# Editing a minibinder against a DJ-1/PfpI domain-containing protein

Target, a DJ-1/PfpI domain-containing protein from Euteleostomi: MGKRVALVLAGCGVFDGSEIHEASAALVHLSRGGAEVKIFAPNIEQRDVVNHLKGSPAEEKRNVLVESARLARGNIQDLAELKASEFDAVIFPGGFGVAKNLCSWAVDGKNCTVNEHVNSTLQAFHSAKKPIGLCCISPVLAAKVFPGCEVTVGQDKNIDGRFPDAETASAITELGCKHICKNVNESHVDKANKIVTTCAFMCKAPLHEIFDGIGTMVQEVLKLA

Starting binder: QMSRAEYLRERIRYWKRKIEEFRKKHGESLYYYSIYRRLFKLYEQYRYYKRLLREEEEKEAKQ

Predicted starting complex, target first:
């Protein structure tokens, strides 16, 4: 009865992995929606390691799957093992690690390449007509893989200083996709492609509003699943 | 005029200063993706020159 949802992480921590608040919010909303959740991450070396207290690079090496296990309480699988036939939907929380580890957007912007297992996962769910949810910076994954799709990362102008990431909307449009302007408490549904997105921390807003916006994305994903 | 190692040390100091100036200017705004991405690119330059210096010092140690 409950939907089976794959959650894909990029590490653990906003600067070098998945955004912890966004991953946790997605998990809470999925739980409230009665979903059975399995967590995945690629088994790769992190692009970098950030001392989150100092906000600066550290010299150590870490593995994306190993760090993602921190959010999963140890219950996680290698993304290479994900079978779309076993799930009804997939969700990608944000964090700078998405742009560093799941693709190369942090370095290359719109000219990025997407990790092979992330790409094959996106393709598999899309081909199966199963919904894909993405928040924060993660919508660039869909924009890169599915030309012509509709996504939101918030606003395309920095309205009242609340959308400091508006330039990402321009990059999405340059990829041949449609950027749909939305507020932090909203999500956008591309019904043709079954892609649901919300801006989350791409917007300057109170945490509870970001949490609620992620909730709308999860609700729409479960509705389409 | 300047040895390669001395040049690389000057490039490292330059990028370190640019990073410090950027962080001071943006403060708490560093947590937003577009602003953080700019900082990340500055760190990429800093790390690049640090790697080159390490390689140069390794060559000099073999001579």
């Amino acid at each position: 009865m409950g939907k089976r949802v794959a959650l894909v992480l990029a590490g653990c921590g906003v600067f070098d992995g998945s955004e912890i608040h966004e991953a946790s919010a997605a998990l809470v909303h999925l739980s409230r929606g009665g979903a059975e959740v399995k967590i995945f991450a690629p088994n790769i070396e992190q692009r970098d390691v950030v001392n989150h207290l100092k906000g600066s690079p550290a010299e150590e090496k870490r593995n994306v799957l190993v760090e993602s296990a921190r959010l999963a309480r140890g219950n996680i699988q290698d993304l290479a093992e994900l079978k779309a036939s076993e799930f009804d939907a997939v969700i990608f929380p944000g964090g700078f690690g998405v742009a560093k580890n799941l693709c190369s957007w942090a370095v290359d912007g719109k000219n990025c390449t997407v990790n092979e297992h992330v790409n094959s996962t996106l393709q598999a769910f899309h081909s199966a007509k199963k919904p894909i949810g993405l928040c924060c910076i993660s919508p660039v994954l869909a924009a890169k893989v599915f030309p012509g799709c509709e996504v939101t990362v918030g606003q395309d102008k920095n309205i009242d200083g609340r959308f400091p990431d508006a330039e990402t909307a321009s990059a999405i449009t340059e990829l041949g996709c449609k950027h749909i302007c939305k507020n932090v408490n909203e999500s956008h549904v591309d019904k043709a492609n079954k892609i649901v997105t919300t801006c989350a921390f791409m917007c300057k807003a109170p945490l509870h509003e970001i949490f609620d916006g992620i909730g709308t994305m999860v609700q729409e994903v479960l509705k389409l699943a | 005029q300047m040895s390669r190692a001395e040049y690389l040390r000057e490039r490292i100091r330059y990028w370190k200063r640019k990073i410090e100036e950027f962080r001071k200017k943006h403060g708490e705004s560093l947590y937003y993706y577009s602003i953080y991405r700019r900082l990340f690119k500055l760190y990429e330059q800093y790390r690049y020159y640090k790697r080159l210096l390490r390689e140069e010092e390794e060559k000099e140690a073999k001579q």

Nothing here is measured in a lab: every structure and outcome is a computed prediction.

## The binder's second helix

What does Tyr36Ile+Arg37Met do to the starting design, our first baseline? In helix 2, Tyr36 lies against target Phe15 and Phe96 and hydrogen-bonds to Lys100, while Arg37 bonds to the target backbone at Trp105 and Ala106.

Prediction: The variant underperforms in silico, with no reliable placement on the target. Neither new side chain can donate those hydrogen bonds, which may explain it.

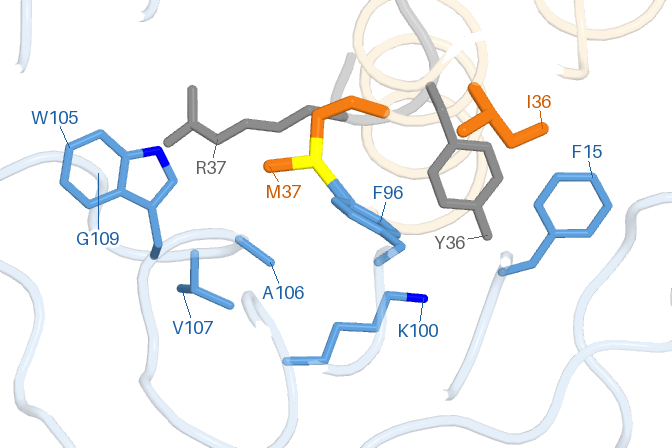
Tyr36Ile+Arg37Met near target Phe15, Phe96 and Trp105, with old side chains gray, new ones orange and target residues blue. Dashes in these pictures mark polar contacts in a single prediction; only those that persist from model to model count as bonds in the text.

What about Phe40Met+Arg47Ala, further along? Phe40 rests on target Lys100, Ala106 and Val107; binder Arg47 forms a salt bridge with target Asp48 and touches Pro57.

Prediction: A weaker binder is expected, and its docking is uncertain. Losing either the ring or the charge pair could be responsible.

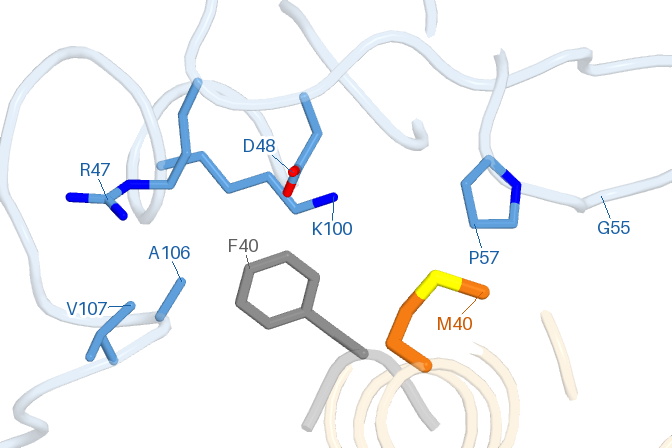
Phe40Met beside target Lys100, Ala106 and Val107.

How does Tyr33Phe+Tyr36Gly fare? Tyr33 sits among target Phe96, Ala99, Trp105, Ile137 and Met202, its backbone bonded to Asp165. Tyr36 meets target Phe15, Phe96 and Lys100.

Prediction: This variant greatly outperforms in silico and becomes the baseline. Phe33 keeps the same partners, while Gly36 only grazes target Phe96. Ser34 gains a hydrogen bond to target Thr168, and Phe40 reaches target Asp48. The hydrophobic pocket may prefer a ring without a hydroxyl, or less bulk at 36 may let the helix settle.

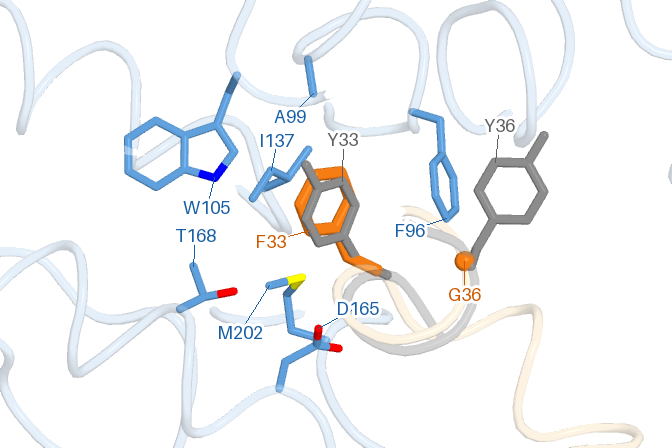
Tyr33Phe+Tyr36Gly among target Phe96, Trp105, Ile137 and Met202.

What follows from Gly36Met+Tyr43Val? Gly36 skims target Phe96, and Tyr43 covers target Ser56 and Pro57.

Prediction: It is expected to be a much weaker binder. Met36 contacts target Phe15 and Phe96, while Val43 retains only Pro57. Despite new contacts elsewhere, binder Arg23 and Ser34 lose hydrogen bonds, perhaps because the helix sits differently.

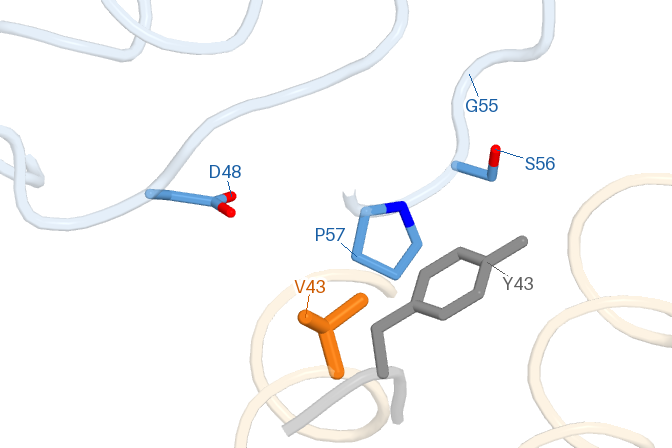
Tyr43Val beside target Ser56 and Pro57.

## Contacts with the target backbone

What happens with Arg23Glu+Arg37Met? Arg23, in helix 1, hydrogen-bonds to the target backbone at Lys54 and Gly55; Arg37 now does so at Trp105, Ala106 and Val107.

Prediction: The pair is predicted to be deleterious. Glu23 finds no lasting partner, and Met37 simply leans on target Phe96 and Ala106. Backbone carbonyls accept hydrogen bonds, so the missing donors probably matter.

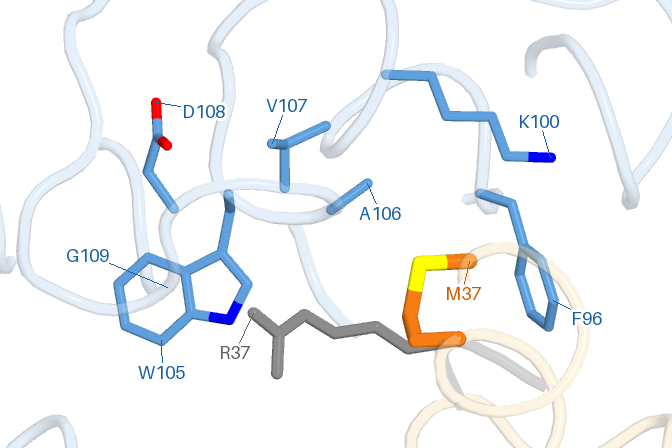
Arg37Met near target Phe96, Trp105, Ala106 and Val107.

And Arg23Lys+Tyr31Trp? Arg23 holds target Lys54 and Gly55, while Tyr31, in the binder's loop, touches target Phe15.

Prediction: In silico, it underperforms the baseline. Lys23 keeps only the Lys54 bond, and Trp31 spreads over target Val14 and Phe15. Bonds to target Thr168 and Val107 also disappear, losses that may outweigh the wider ring and a new bond from Ser29 to target Lys204.

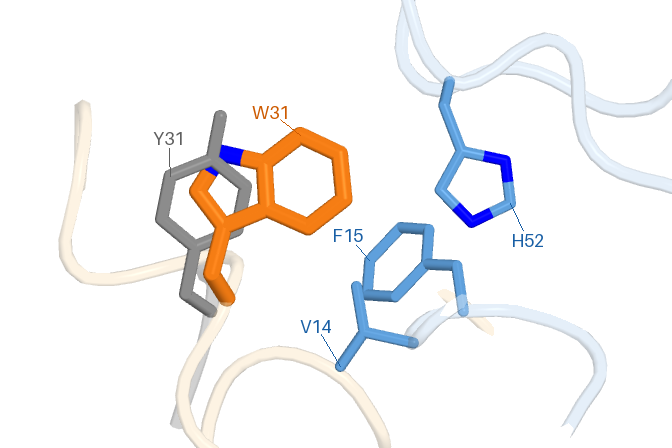
Tyr31Trp beside target Val14 and Phe15.

## The hydrophobic pocket and its rim

What should we expect of Phe33Ile+Arg47Ala? Phe33 occupies the pocket lined by target Phe96 and Trp105, and binder Arg47 pairs with target Asp48.

Prediction: The edits are predicted to be severely damaging, leaving no dependable docking arrangement. Branched isoleucine may fill the pocket poorly, though the salt bridge is removed too.

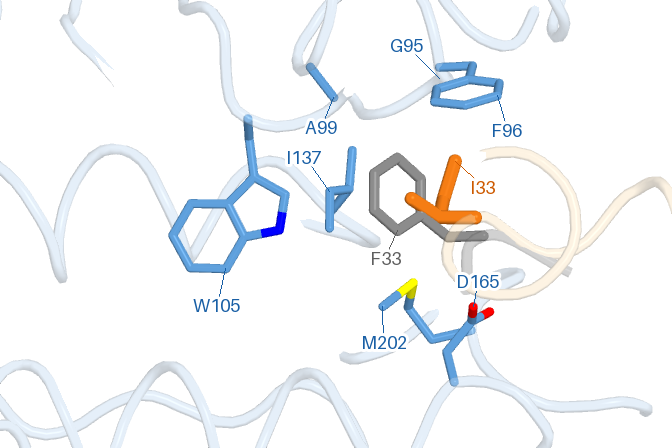
Phe33Ile among target Phe96, Trp105 and Ile137.

How about Ile35Asn+Gly36Glu? Ile35 and Gly36 only brush target Pro164 and Phe96, respectively.

Prediction: A far weaker binder is expected, and its position is unresolved. Glutamate plausibly brings unwelcome bulk and charge beside an aromatic ring, but the asparagine could contribute.

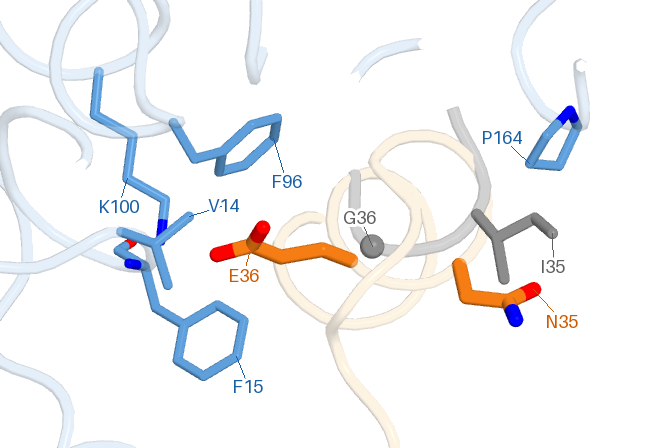
Ile35Asn+Gly36Glu near target Phe15, Phe96 and Pro164.

Where does Phe33Arg+Lys41Glu lead? Phe33 fills the pocket, while Lys41, in helix 2, scarcely reaches target Ala106 and Val107.

Prediction: The variant underperforms badly in silico, without a trustworthy placement. Burying a charge among hydrophobic residues is a likely cost, although the charge reversal at 41 is not tested alone.

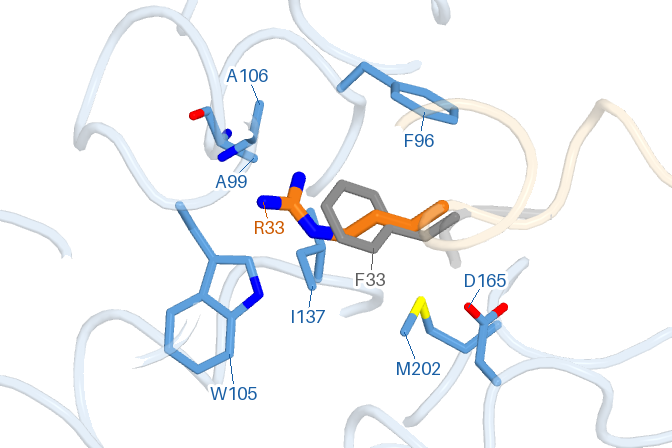
Phe33Arg, laid onto the earlier design's pose, among target Phe96, Trp105 and Met202.

What does Ile35Phe+Arg37Lys change? Ile35 grazes target Pro164, and Arg37 bonds to the target backbone from Trp105 to Val107.

Prediction: It is predicted to be strongly deleterious. Phe35 still hardly meets Pro164. Lys37 touches target Ala106 without the backbone bonds, and Ser34 loses its bond to target Thr168. This suggests that positive charge cannot substitute for arginine's broad array of donors.

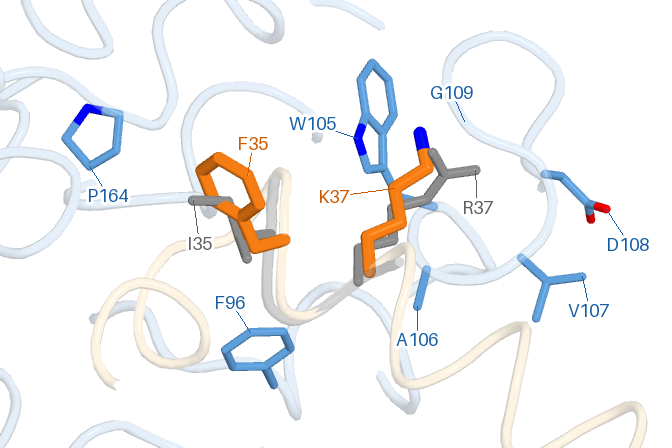
Ile35Phe+Arg37Lys near target Trp105, Ala106, Val107 and Pro164.

What comes of Ser34Leu+Tyr43Leu? Ser34 hydrogen-bonds to target Asp165, Glu167 and Thr168; Tyr43 lies over target Ser56 and Pro57.

Prediction: This is expected to be a much weaker binder, and no convincing complex emerges. Leucine's side chain cannot make serine's bonds and may cover proline less well than a ring does.

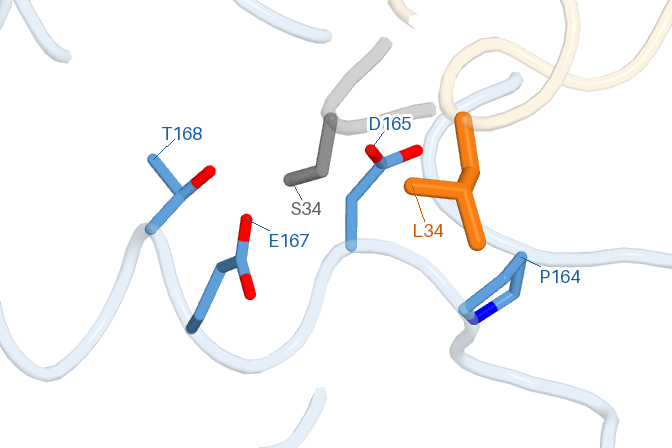
Ser34Leu beside target Asp165, Glu167 and Thr168.

## The binder's loop and flanking contacts

How does Tyr31Met+Lys41Leu compare? Tyr31 rests against target Phe15, and Lys41 skims target Ala106 and Val107.

Prediction: The pair is predicted to be advantageous and joins the baseline. Met31 and Leu41 keep essentially the same contacts, which leaves the gain unexplained.

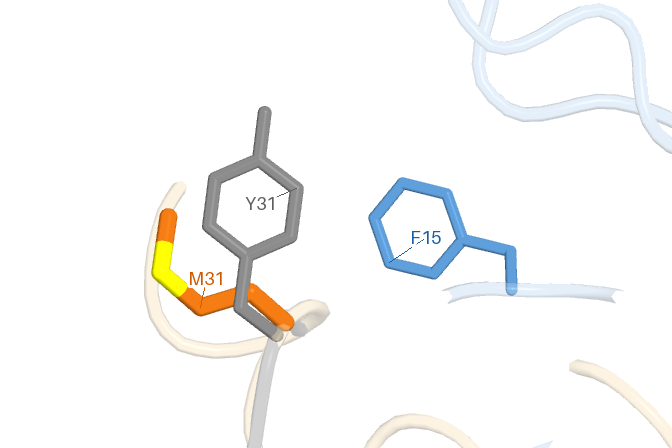
Tyr31Met beside target Phe15.

What about Ser34Glu+Glu58Arg? Ser34 now bonds to target Asp165 and Thr168 and touches Glu167. Binder Glu58, late in helix 2, has no regular target partner.

Prediction: The edits are predicted to be neutral and are not kept. Glu34 preserves the backbone bond to Asp165 and a bond to Thr168, perhaps offsetting the like charge of nearby Glu167. Arg58 remains unengaged.

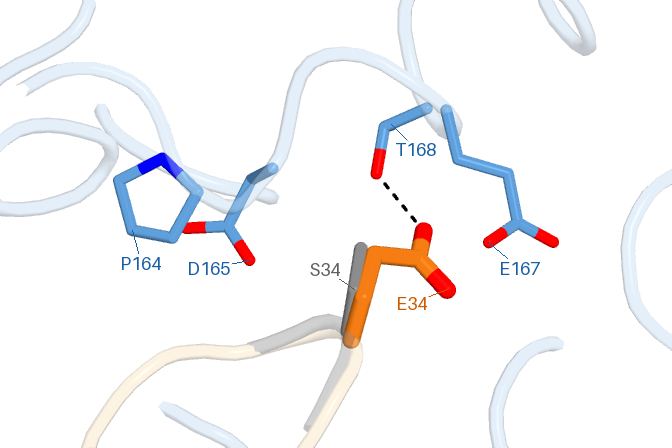
Ser34Glu near target Asp165, Glu167 and Thr168.

What happens with Leu41Pro+Arg47Met? Leu41 brushes target Ala106 and Val107, while binder Arg47 pairs with target Asp48 and touches Pro57.

Prediction: In silico, it underperforms by a wide margin. Pro41 loses contact, and Met47 lies against target Pro57 and Glu59 without a salt bridge. Binder Arg54 gains one with Glu59, but Arg37 loses its bond to target Trp105. Proline may distort the helix, compounding the loss at Asp48.

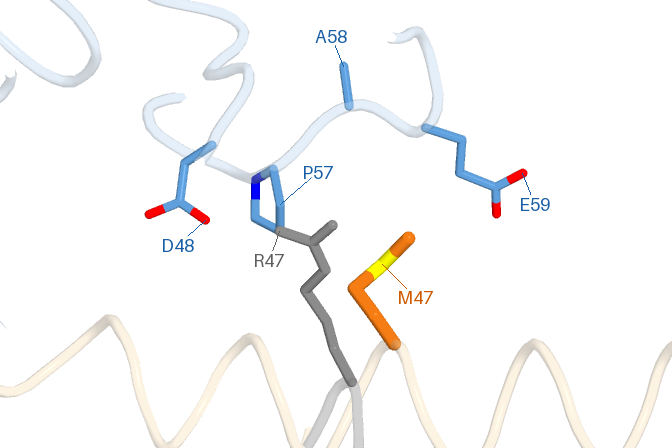
Arg47Met beside target Asp48, Pro57 and Glu59.

And Arg23Tyr+Phe40Trp? Arg23 bonds to target Lys54 and Gly55; Phe40 contacts target Asp48, Lys100, Ala106 and Val107.

Prediction: The pair is predicted to be highly damaging. Tyr23 meets target Phe15, Lys54 and Gly55 and bonds to the His52 backbone. Trp40 keeps target Lys100 but turns to Phe15, Val50 and Phe96. Helix 1 gains contacts while Phe33, Ser34 and Arg37 lose some, suggesting that the new rings displace the binder.

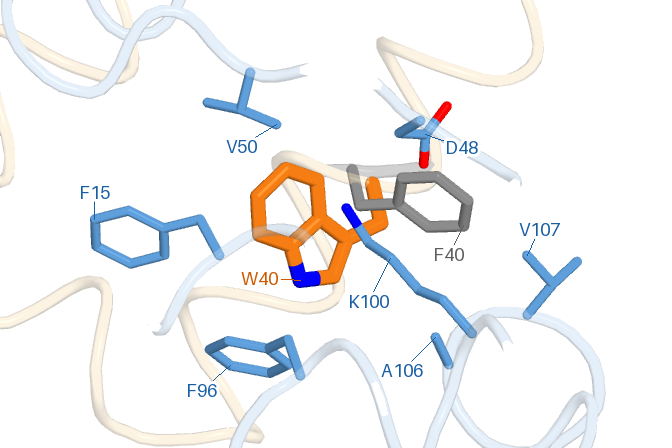
Phe40Trp among target Phe15, Val50, Phe96 and Lys100.

## The whole interface

The best design carries Tyr31Met+Tyr33Phe+Tyr36Gly+Lys41Leu. Its interface is confidently modelled, and it is expected to be a far stronger binder than the start.

Final binder: QMSRAEYLRERIRYWKRKIEEFRKKHGESLMYFSIGRRLFLLYEQYRYYKRLLREEEEKEAKQ

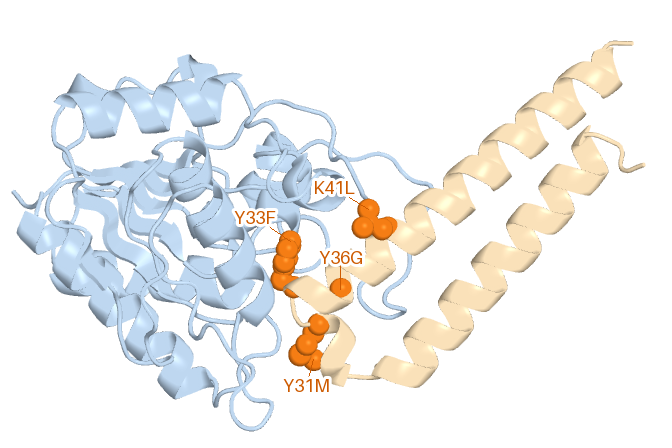
The final complex, with the target pale blue, the binder pale orange and side chains that differ from the start as orange spheres.

Because the edits come in pairs, each position's preference is an inference. The predictions favor phenylalanine at binder position 33 for the hydrophobic pocket, glycine at 36, and arginines at 23 and 37 to bond with the target backbone. Position 34 suits a hydrogen-bonding side chain, with glutamate tolerated in place of serine.

They also favor keeping the rings of Phe40 and Tyr43 and the salt bridge from binder Arg47 to target Asp48, and adding nonpolar Met31 and Leu41 together. Binder Tyr32, against target Pro164 and Lys204, and binder Glu44, paired with target Arg47, persist untested.

The predictions discourage charge or branching at 33, added bulk at 36, proline within helix 2, and bulky rings that gain outlying contacts at the expense of those around the pocket.